Biochemist: What surface does this nanobody cover on the cysteine rich repeat protein from Thiohalophilus thiocyanatoxydans?

Structural biologist: A mostly helical patch, bordered by loops, that mixes aromatic and aliphatic side chains with polar and acidic ones. The structures are predictions, and every binding verdict is computed from them rather than measured.

Biochemist: The target sequence is: MLYLVLAGLSGPVFAEEQLSREQYVAQSHDDLLAPCRSEAFVSCLETTEAQCIQQVNRLVETCSEALPANLTAENFNDSAVGYAGCVFDGLQAAFDKSTEEIGQCENEAGMR

The starting nanobody, numbered sequentially along its chain, is: EVQLVESGGGLVQAGGSLRLSCVASGITYSISFMAWYRQPPGNERDWVATIFGDTTFYADSVKGRFTVSRDNAKNTLYLQMNSLEPEDTATYYCWDILLQIWGQGTLVTVSS

This is the structural model for those sequences.
Amino acid sequence: MLYLVLAGLSGPVFAEEQLSREQYVAQSHDDLLAPCRSEAFVSCLETTEAQCIQQVNRLVETCSEALPANLTAENFNDSAVGYAGCVFDGLQAAFDKSTEEIGQCENEAGMR
Amino acid sequence: EVQLVESGGGLVQAGGSLRLSCVASGITYSISFMAWYRQPPGNERDWVATIFGDTTFYADSVKGRFTVSRDNAKNTLYLQMNSLEPEDTATYYCWDILLQIWGQGTLVTVSS
């Protein structure tokens, strides 16, 4: 038992990649807010930075409920796409924009 | 306009190595959700690796051989590919998870 643990110490034991929902939400938050800090994006949405941030913060709370408790290699990409999509769909609804229009706002802003 | 441009592909013998680059242009880049995909000839795009902040995930088929990394100062995502096999032959794409945009792709051919 102890010998096998020592033999595995260097590598594969800690190679498993996981991220809790709470860590993922916290670490992705600034990236989701970044569009709201672009004057071009906010103007395209016909709103203010403050109102944009308010909506993203509300949507983060709502959209995060659908995330798995732990994000793993198996579920990370689908979870990340779904979560970001939920937030942007919510912004689309909050500011009465079509999918095409919000995409144009992102493009005009040079958003990542 | 946001663009992702891959480079570094080419012809390499089995057992060899290549490093792919993906340069993001048209924005001020921050911490991002980036992924590498590949499309073997005549097949669908397959997920290869994902990076989110300091967390990385790999498909089982490339674990231990491929390493994803990022240089935020250069807005560049890297894929270091070692111990290449003919089955690694594909067009490699970088993908921005938040913006859901793809690069143009770079062809990697691994000869036996």

Each trial is compared with the working design, the best so far. Trial 1 makes the binder changes I27V and T56P. Is the prediction stronger, weaker or unchanged?

Structural biologist: Weaker. Position 27 in CDR1 has no lasting target contact with either side chain. In CDR2, proline rests against target E17, which threonine only grazes. That doesn't explain the loss, though proline may constrain the loop unfavorably.

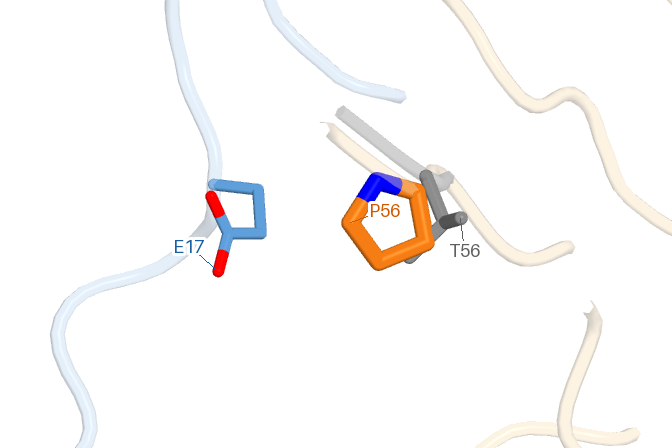
T56P beside target E17, with the old side chain gray, the new one orange and target residues blue. Throughout, dashed lines are the polar contacts of just the one model drawn; some don't hold up in repeat predictions, and the text doesn't count them.

Biochemist: Trial 2: with I27N and F57Y as the only differences, would predicted binding stay the same?

Structural biologist: No, it would fall sharply, and the complex cannot be modelled reliably. F57 in CDR2 normally lies against target E17, T72, A73 and F76. An added hydroxyl may fit poorly there, but I27N could also be responsible.

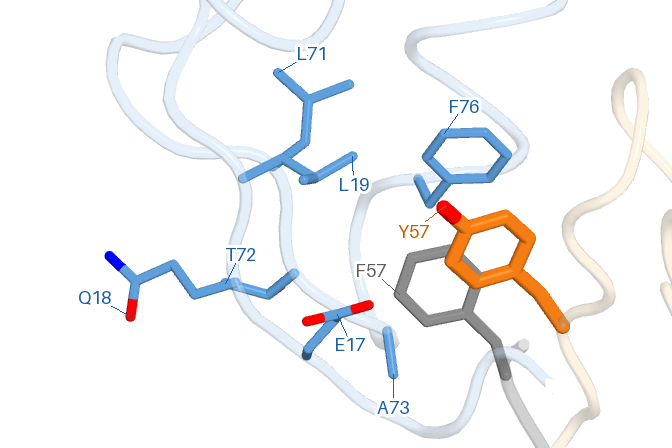
F57Y among target E17, T72, A73 and F76.

Biochemist: Trial 3 brings Y29G and S32N, both in CDR1. Does predicted binding drop?

Structural biologist: Yes, it drops. N32 hydrogen-bonds to target D31, which serine only brushes, and framework W47 gains contact with target N77. Position 29 has no stable contact either way. The contacts leave this unexplained; glycine might loosen the loop.

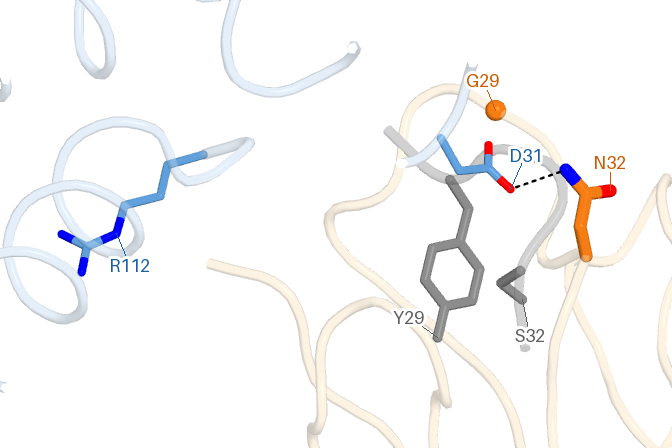
S32N and Y29G with target D31 and R112.

Biochemist: Where do F52M and L99R land in trial 4: stronger, weaker or unchanged?

Structural biologist: Weaker, by prediction. F52 in CDR2 nestles among target L19, Y24, Q27, S28 and F76. Methionine gives up Q27 and S28, suggesting it fills less of that space, although binder F33 picks up Q27. In CDR3, R99 trades leucine's contact with target M111 for a backbone hydrogen bond to target R112.

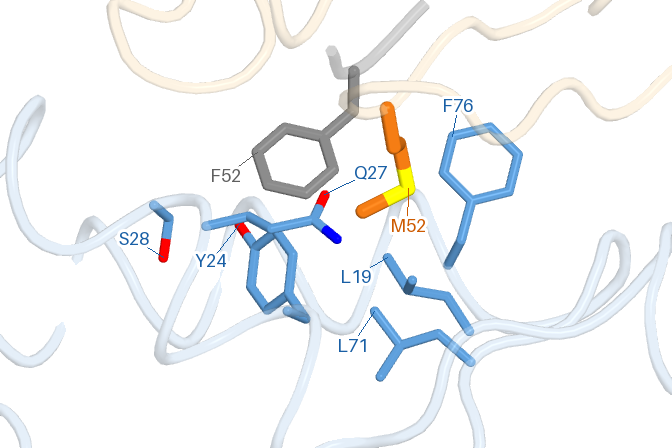
F52M among target L19, Y24, Q27, S28 and F76.

Biochemist: Would predicted binding hold with S32V and F52H, in trial 5?

Structural biologist: No, it would decrease greatly, with no dependable placement of the binder. Histidine is smaller and more polar than phenylalanine, perhaps a poor partner for target L19 and F76. Valine also removes a hydroxyl near target D31.

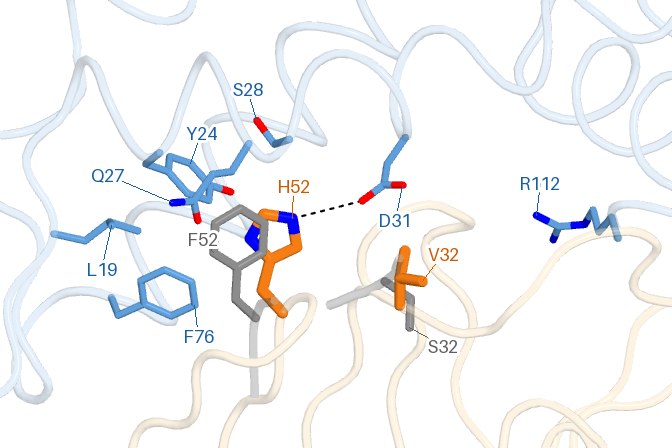
F52H and S32V with target L19, Y24, D31 and F76.

Biochemist: Judge trial 6, S32G with F57W. Does modelled binding drop?

Structural biologist: Yes, steeply, and the binding geometry is uncertain. Tryptophan may crowd the site F57 occupies by target A73 and F76, or glycine may make CDR1 too flexible.

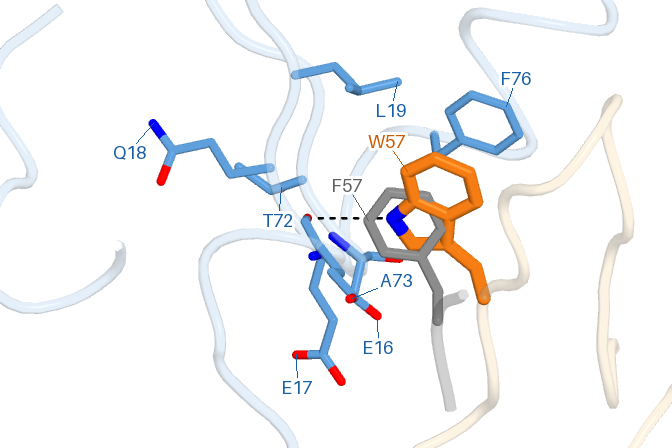
F57W near target E17, T72, A73 and F76.

Biochemist: Trial 7 pairs F33W with F57L. Which way does the prediction go?

Structural biologist: Much weaker, without a trustworthy complex. F33 in CDR1 normally touches target Y24, so two contacting rings change together, one enlarged and one replaced by a branched chain. Either could spoil the fit.

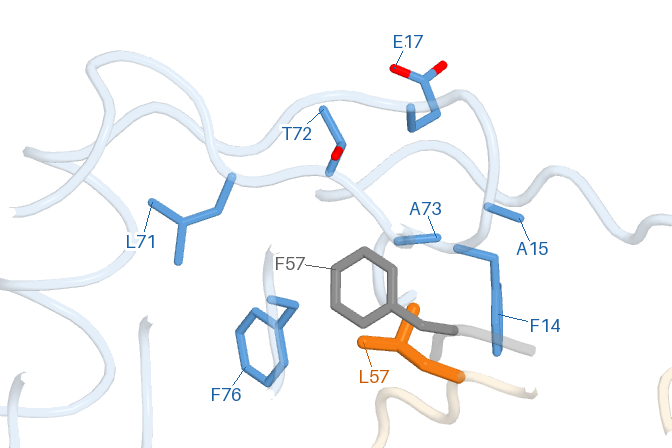
F57L near target E17, T72, A73 and F76.

Biochemist: If I31K and F52I were the only changes, as in trial 8, would predicted binding be unaffected?

Structural biologist: No, it would fall a long way, and no convincing arrangement emerges. Binder I31 in CDR1 has no regular target contact to lose. Isoleucine at 52 stays hydrophobic but lacks a flat ring to set against target Y24 and F76, which may matter.

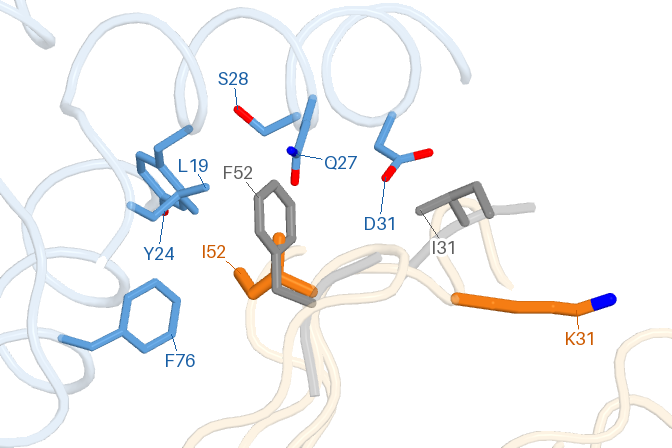
F52I and I31K with target Y24, Q27, D31 and F76.

Biochemist: Trial 9 is Y29W with G53H. Does predicted binding fall?

Structural biologist: No, it climbs substantially. Neither old residue holds a contact. Now W29 lies against target A34, P35 and M111, while H53 in CDR2 hydrogen-bonds to target D31 and the backbone of target Q27. Histidine can donate and accept hydrogen bonds, which suits this polar stretch. The gains apparently outweigh binder V2 leaving target G110 and binder L98 leaving target D31. Both changes enter the working design.

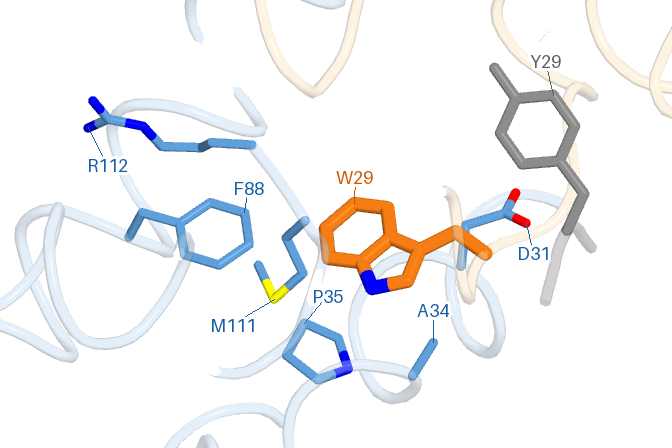
Y29W with target A34, P35 and M111.

Biochemist: Sort trial 10, S30G with T50P: stronger, weaker or no change?

Structural biologist: Predicted much weaker. Position 30 in CDR1 stays out of steady contact. T50 in CDR2 touches target F76 and hydrogen-bonds to target N77; proline touches both but loses the bond. Binder W95 also leaves target V81, while binder F33 and L98 reach target D31. The missing bond plausibly contributes.

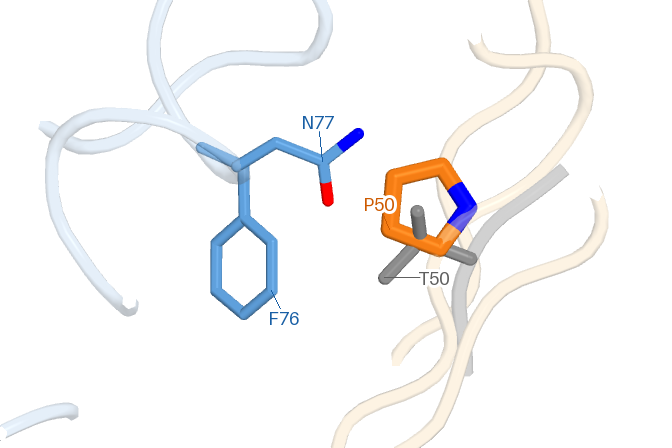
T50P beside target F76 and N77.

Biochemist: Would W29Y and L99R, in trial 11, leave predicted binding where it is?

Structural biologist: No, it would increase. The restored tyrosine keeps target M111 but releases A34 and P35. R99 lies along M111 as leucine does, binder I101 gains target R112, and binder I97 loses target A80. These shifts offer no clear cause, but tryptophan appears dispensable, which points toward H53 in the earlier gain. The working design now carries G53H and L99R.

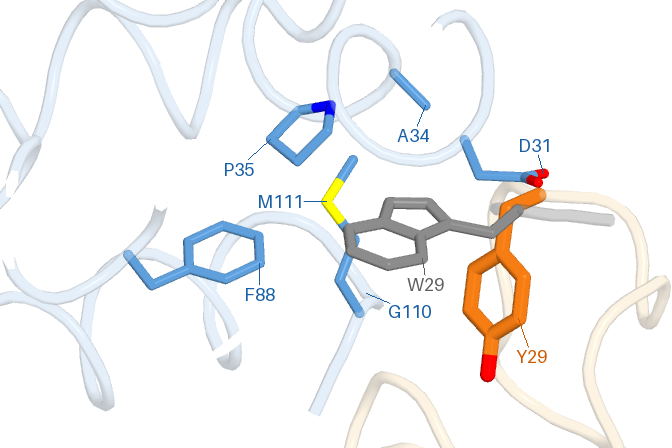
W29Y with target A34, P35 and M111.

Biochemist: Trial 12 introduces F52Y and L98R. Is there a predicted drop?

Structural biologist: Yes, a large one. Y52 hydrogen-bonds to target D31 but loses target L19, and R98 in CDR3 gives up leucine's contact with D31. Binder T50 gains packing with target N77, but binder H53 loses its bond to target Q27, and binder F33 and I101 lose target Y24 and R112 respectively. The new bond may come at its neighbors' expense.

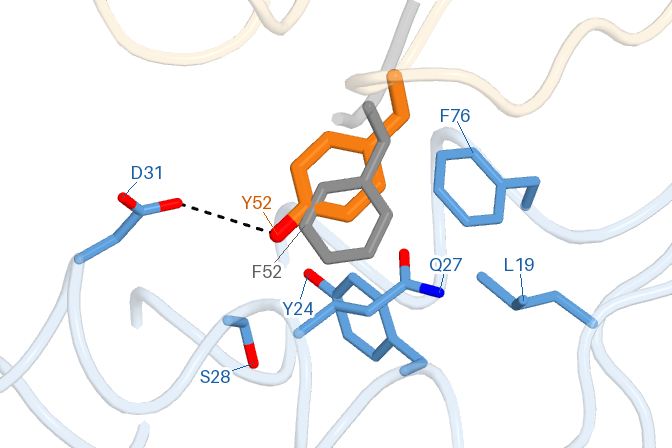
F52Y among target L19, Y24, Q27, D31 and F76.

Biochemist: Which bin for T50N and F52V in trial 13?

Structural biologist: Much weaker, as modelled. N50 preserves threonine's contacts, but V52 no longer reaches target Q27 or S28. Binder F33 shifts toward those residues and target D31, abandoning target F76 and A80, and binder H53 loses its D31 bond. I infer that the smaller side chain leaves a gap that unsettles its surroundings.

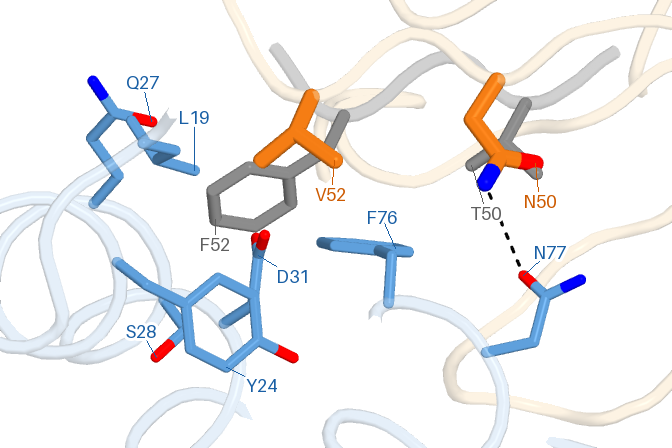
F52V and T50N with target Y24, Q27, F76 and N77.

Biochemist: With only F33Y and Q100D, in trial 14, would predicted binding remain the same?

Structural biologist: Yes, about the same. Y33 keeps target Y24 and A80, adds a hydrogen bond to Y24, and exchanges target F76 for D31, possibly an even trade. Position 100 in CDR3 goes from grazing target V81 to grazing target R112. Neither change is kept.

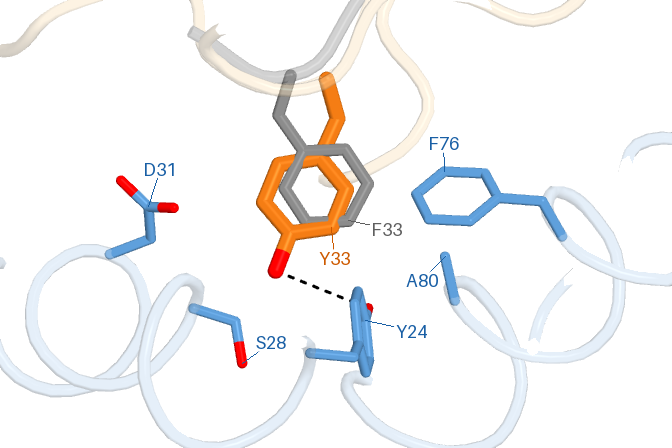
F33Y among target Y24, D31, F76 and A80.

Biochemist: Judge S32R with F57Q, trial 15. Does computed binding decline?

Structural biologist: Yes, heavily, and the binder's position is unresolved. In the working design S32 hydrogen-bonds to target D31. Arginine offers a complementary charge but may be too long, while glutamine removes the ring beside target F76.

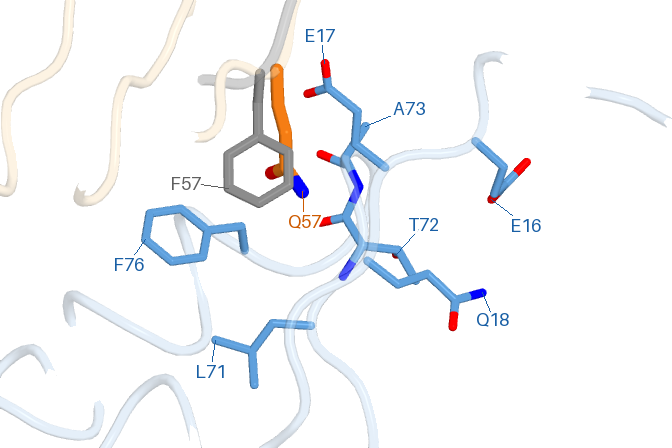
F57Q near target E17, T72, A73 and F76.

Biochemist: Trial 16 combines F57W and Q100L. Stronger, weaker or level?

Structural biologist: The prediction is weaker. W57 retains phenylalanine's partners, adds target L19 and hydrogen-bonds to the backbone of target E17. L100 settles against target V81. Binder F33, however, moves from target F76 to D31. That shift may be costly, but the added contacts give no obvious reason for a loss.

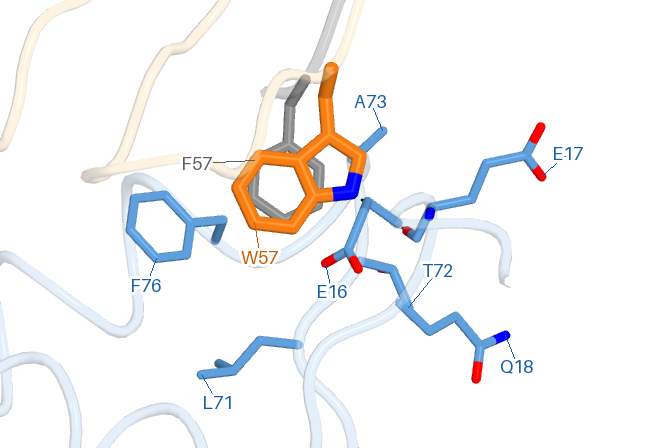
F57W with target E17, T72, A73 and F76.

Biochemist: Would predicted binding be unchanged by T50W and I101V in trial 17?

Structural biologist: No, it would decrease greatly. W50 touches target F76 and N77 without threonine's hydrogen bond, and binder F33 loses F76, possibly through crowding. The shorter V101 in CDR3 no longer holds target R112.

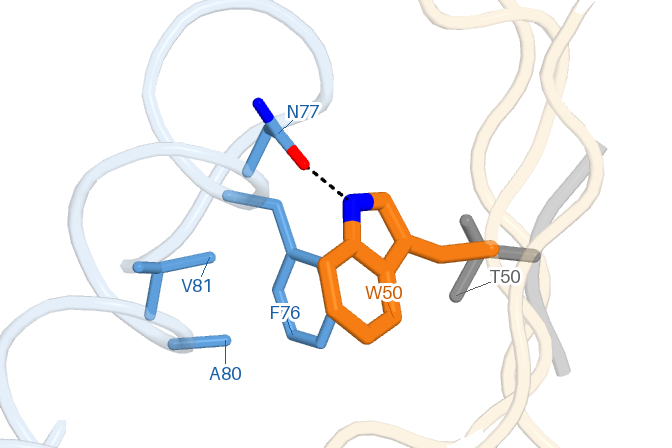
T50W beside target F76, N77, A80 and V81.

Biochemist: Trial 18 has F57R and W95Y. Does predicted binding drop?

Structural biologist: Yes, by a wide margin. R57 hydrogen-bonds to the backbone of target E17 and still touches E17, A73 and F76, but loses target T72. Y95 in CDR3 loses tryptophan's contact with target V81. Both changes probably give up useful nonpolar surface.

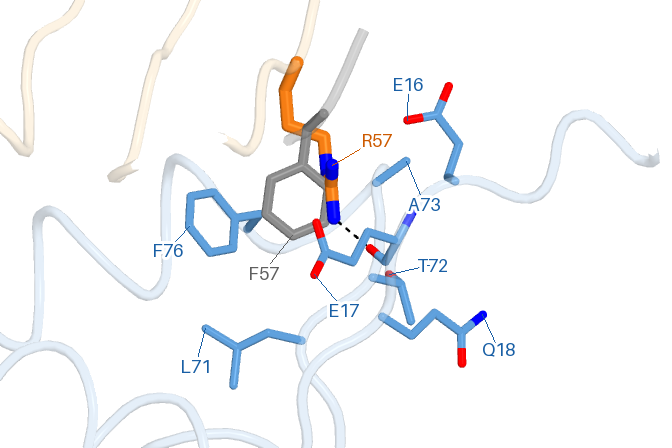
F57R near target E17, T72, A73 and F76.

Biochemist: Which design comes out best overall?

Structural biologist: The one from trial 11, with G53H and L99R. Its interface is modelled confidently, and it is predicted to bind far better than the start. Its sequence is: EVQLVESGGGLVQAGGSLRLSCVASGITYSISFMAWYRQPPGNERDWVATIFHDTTFYADSVKGRFTVSRDNAKNTLYLQMNSLEPEDTATYYCWDILRQIWGQGTLVTVSS

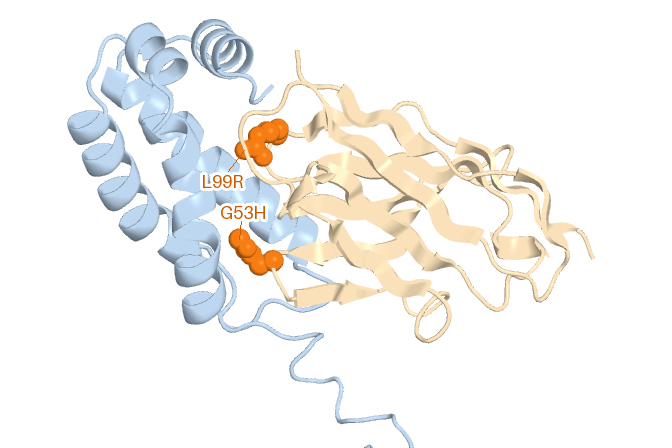
The whole final complex, with the target pale blue, the binder pale orange and the side chains that differ from the start as orange spheres.

Biochemist: So what does this target want from a binder?

Structural biologist: The predictions favor an aromatic core around target Y24 and F76, made of binder F33, F52 and F57. Every replacement at 52 or 57 scores worse, though always alongside another change, while tyrosine seems tolerated at 33.

Around that core they favor compact hydrogen-bonding groups: binder H53 toward target Q27 and D31, binder S32 toward D31, and binder T50 and framework Y37 toward target N77. Binder W95 supplies a large ring against target V81. Binder Y29, R99 and I101 cover target M111 and R112 with rings or long carbon chains, and framework K63 forms a salt bridge with target E17.

The predictions argue against shrinking, enlarging or adding polarity to the rings at binder 52 and 57, and against proline or a bulky ring at 50. They also discourage chasing an extra hydrogen bond when it disturbs the packing already there.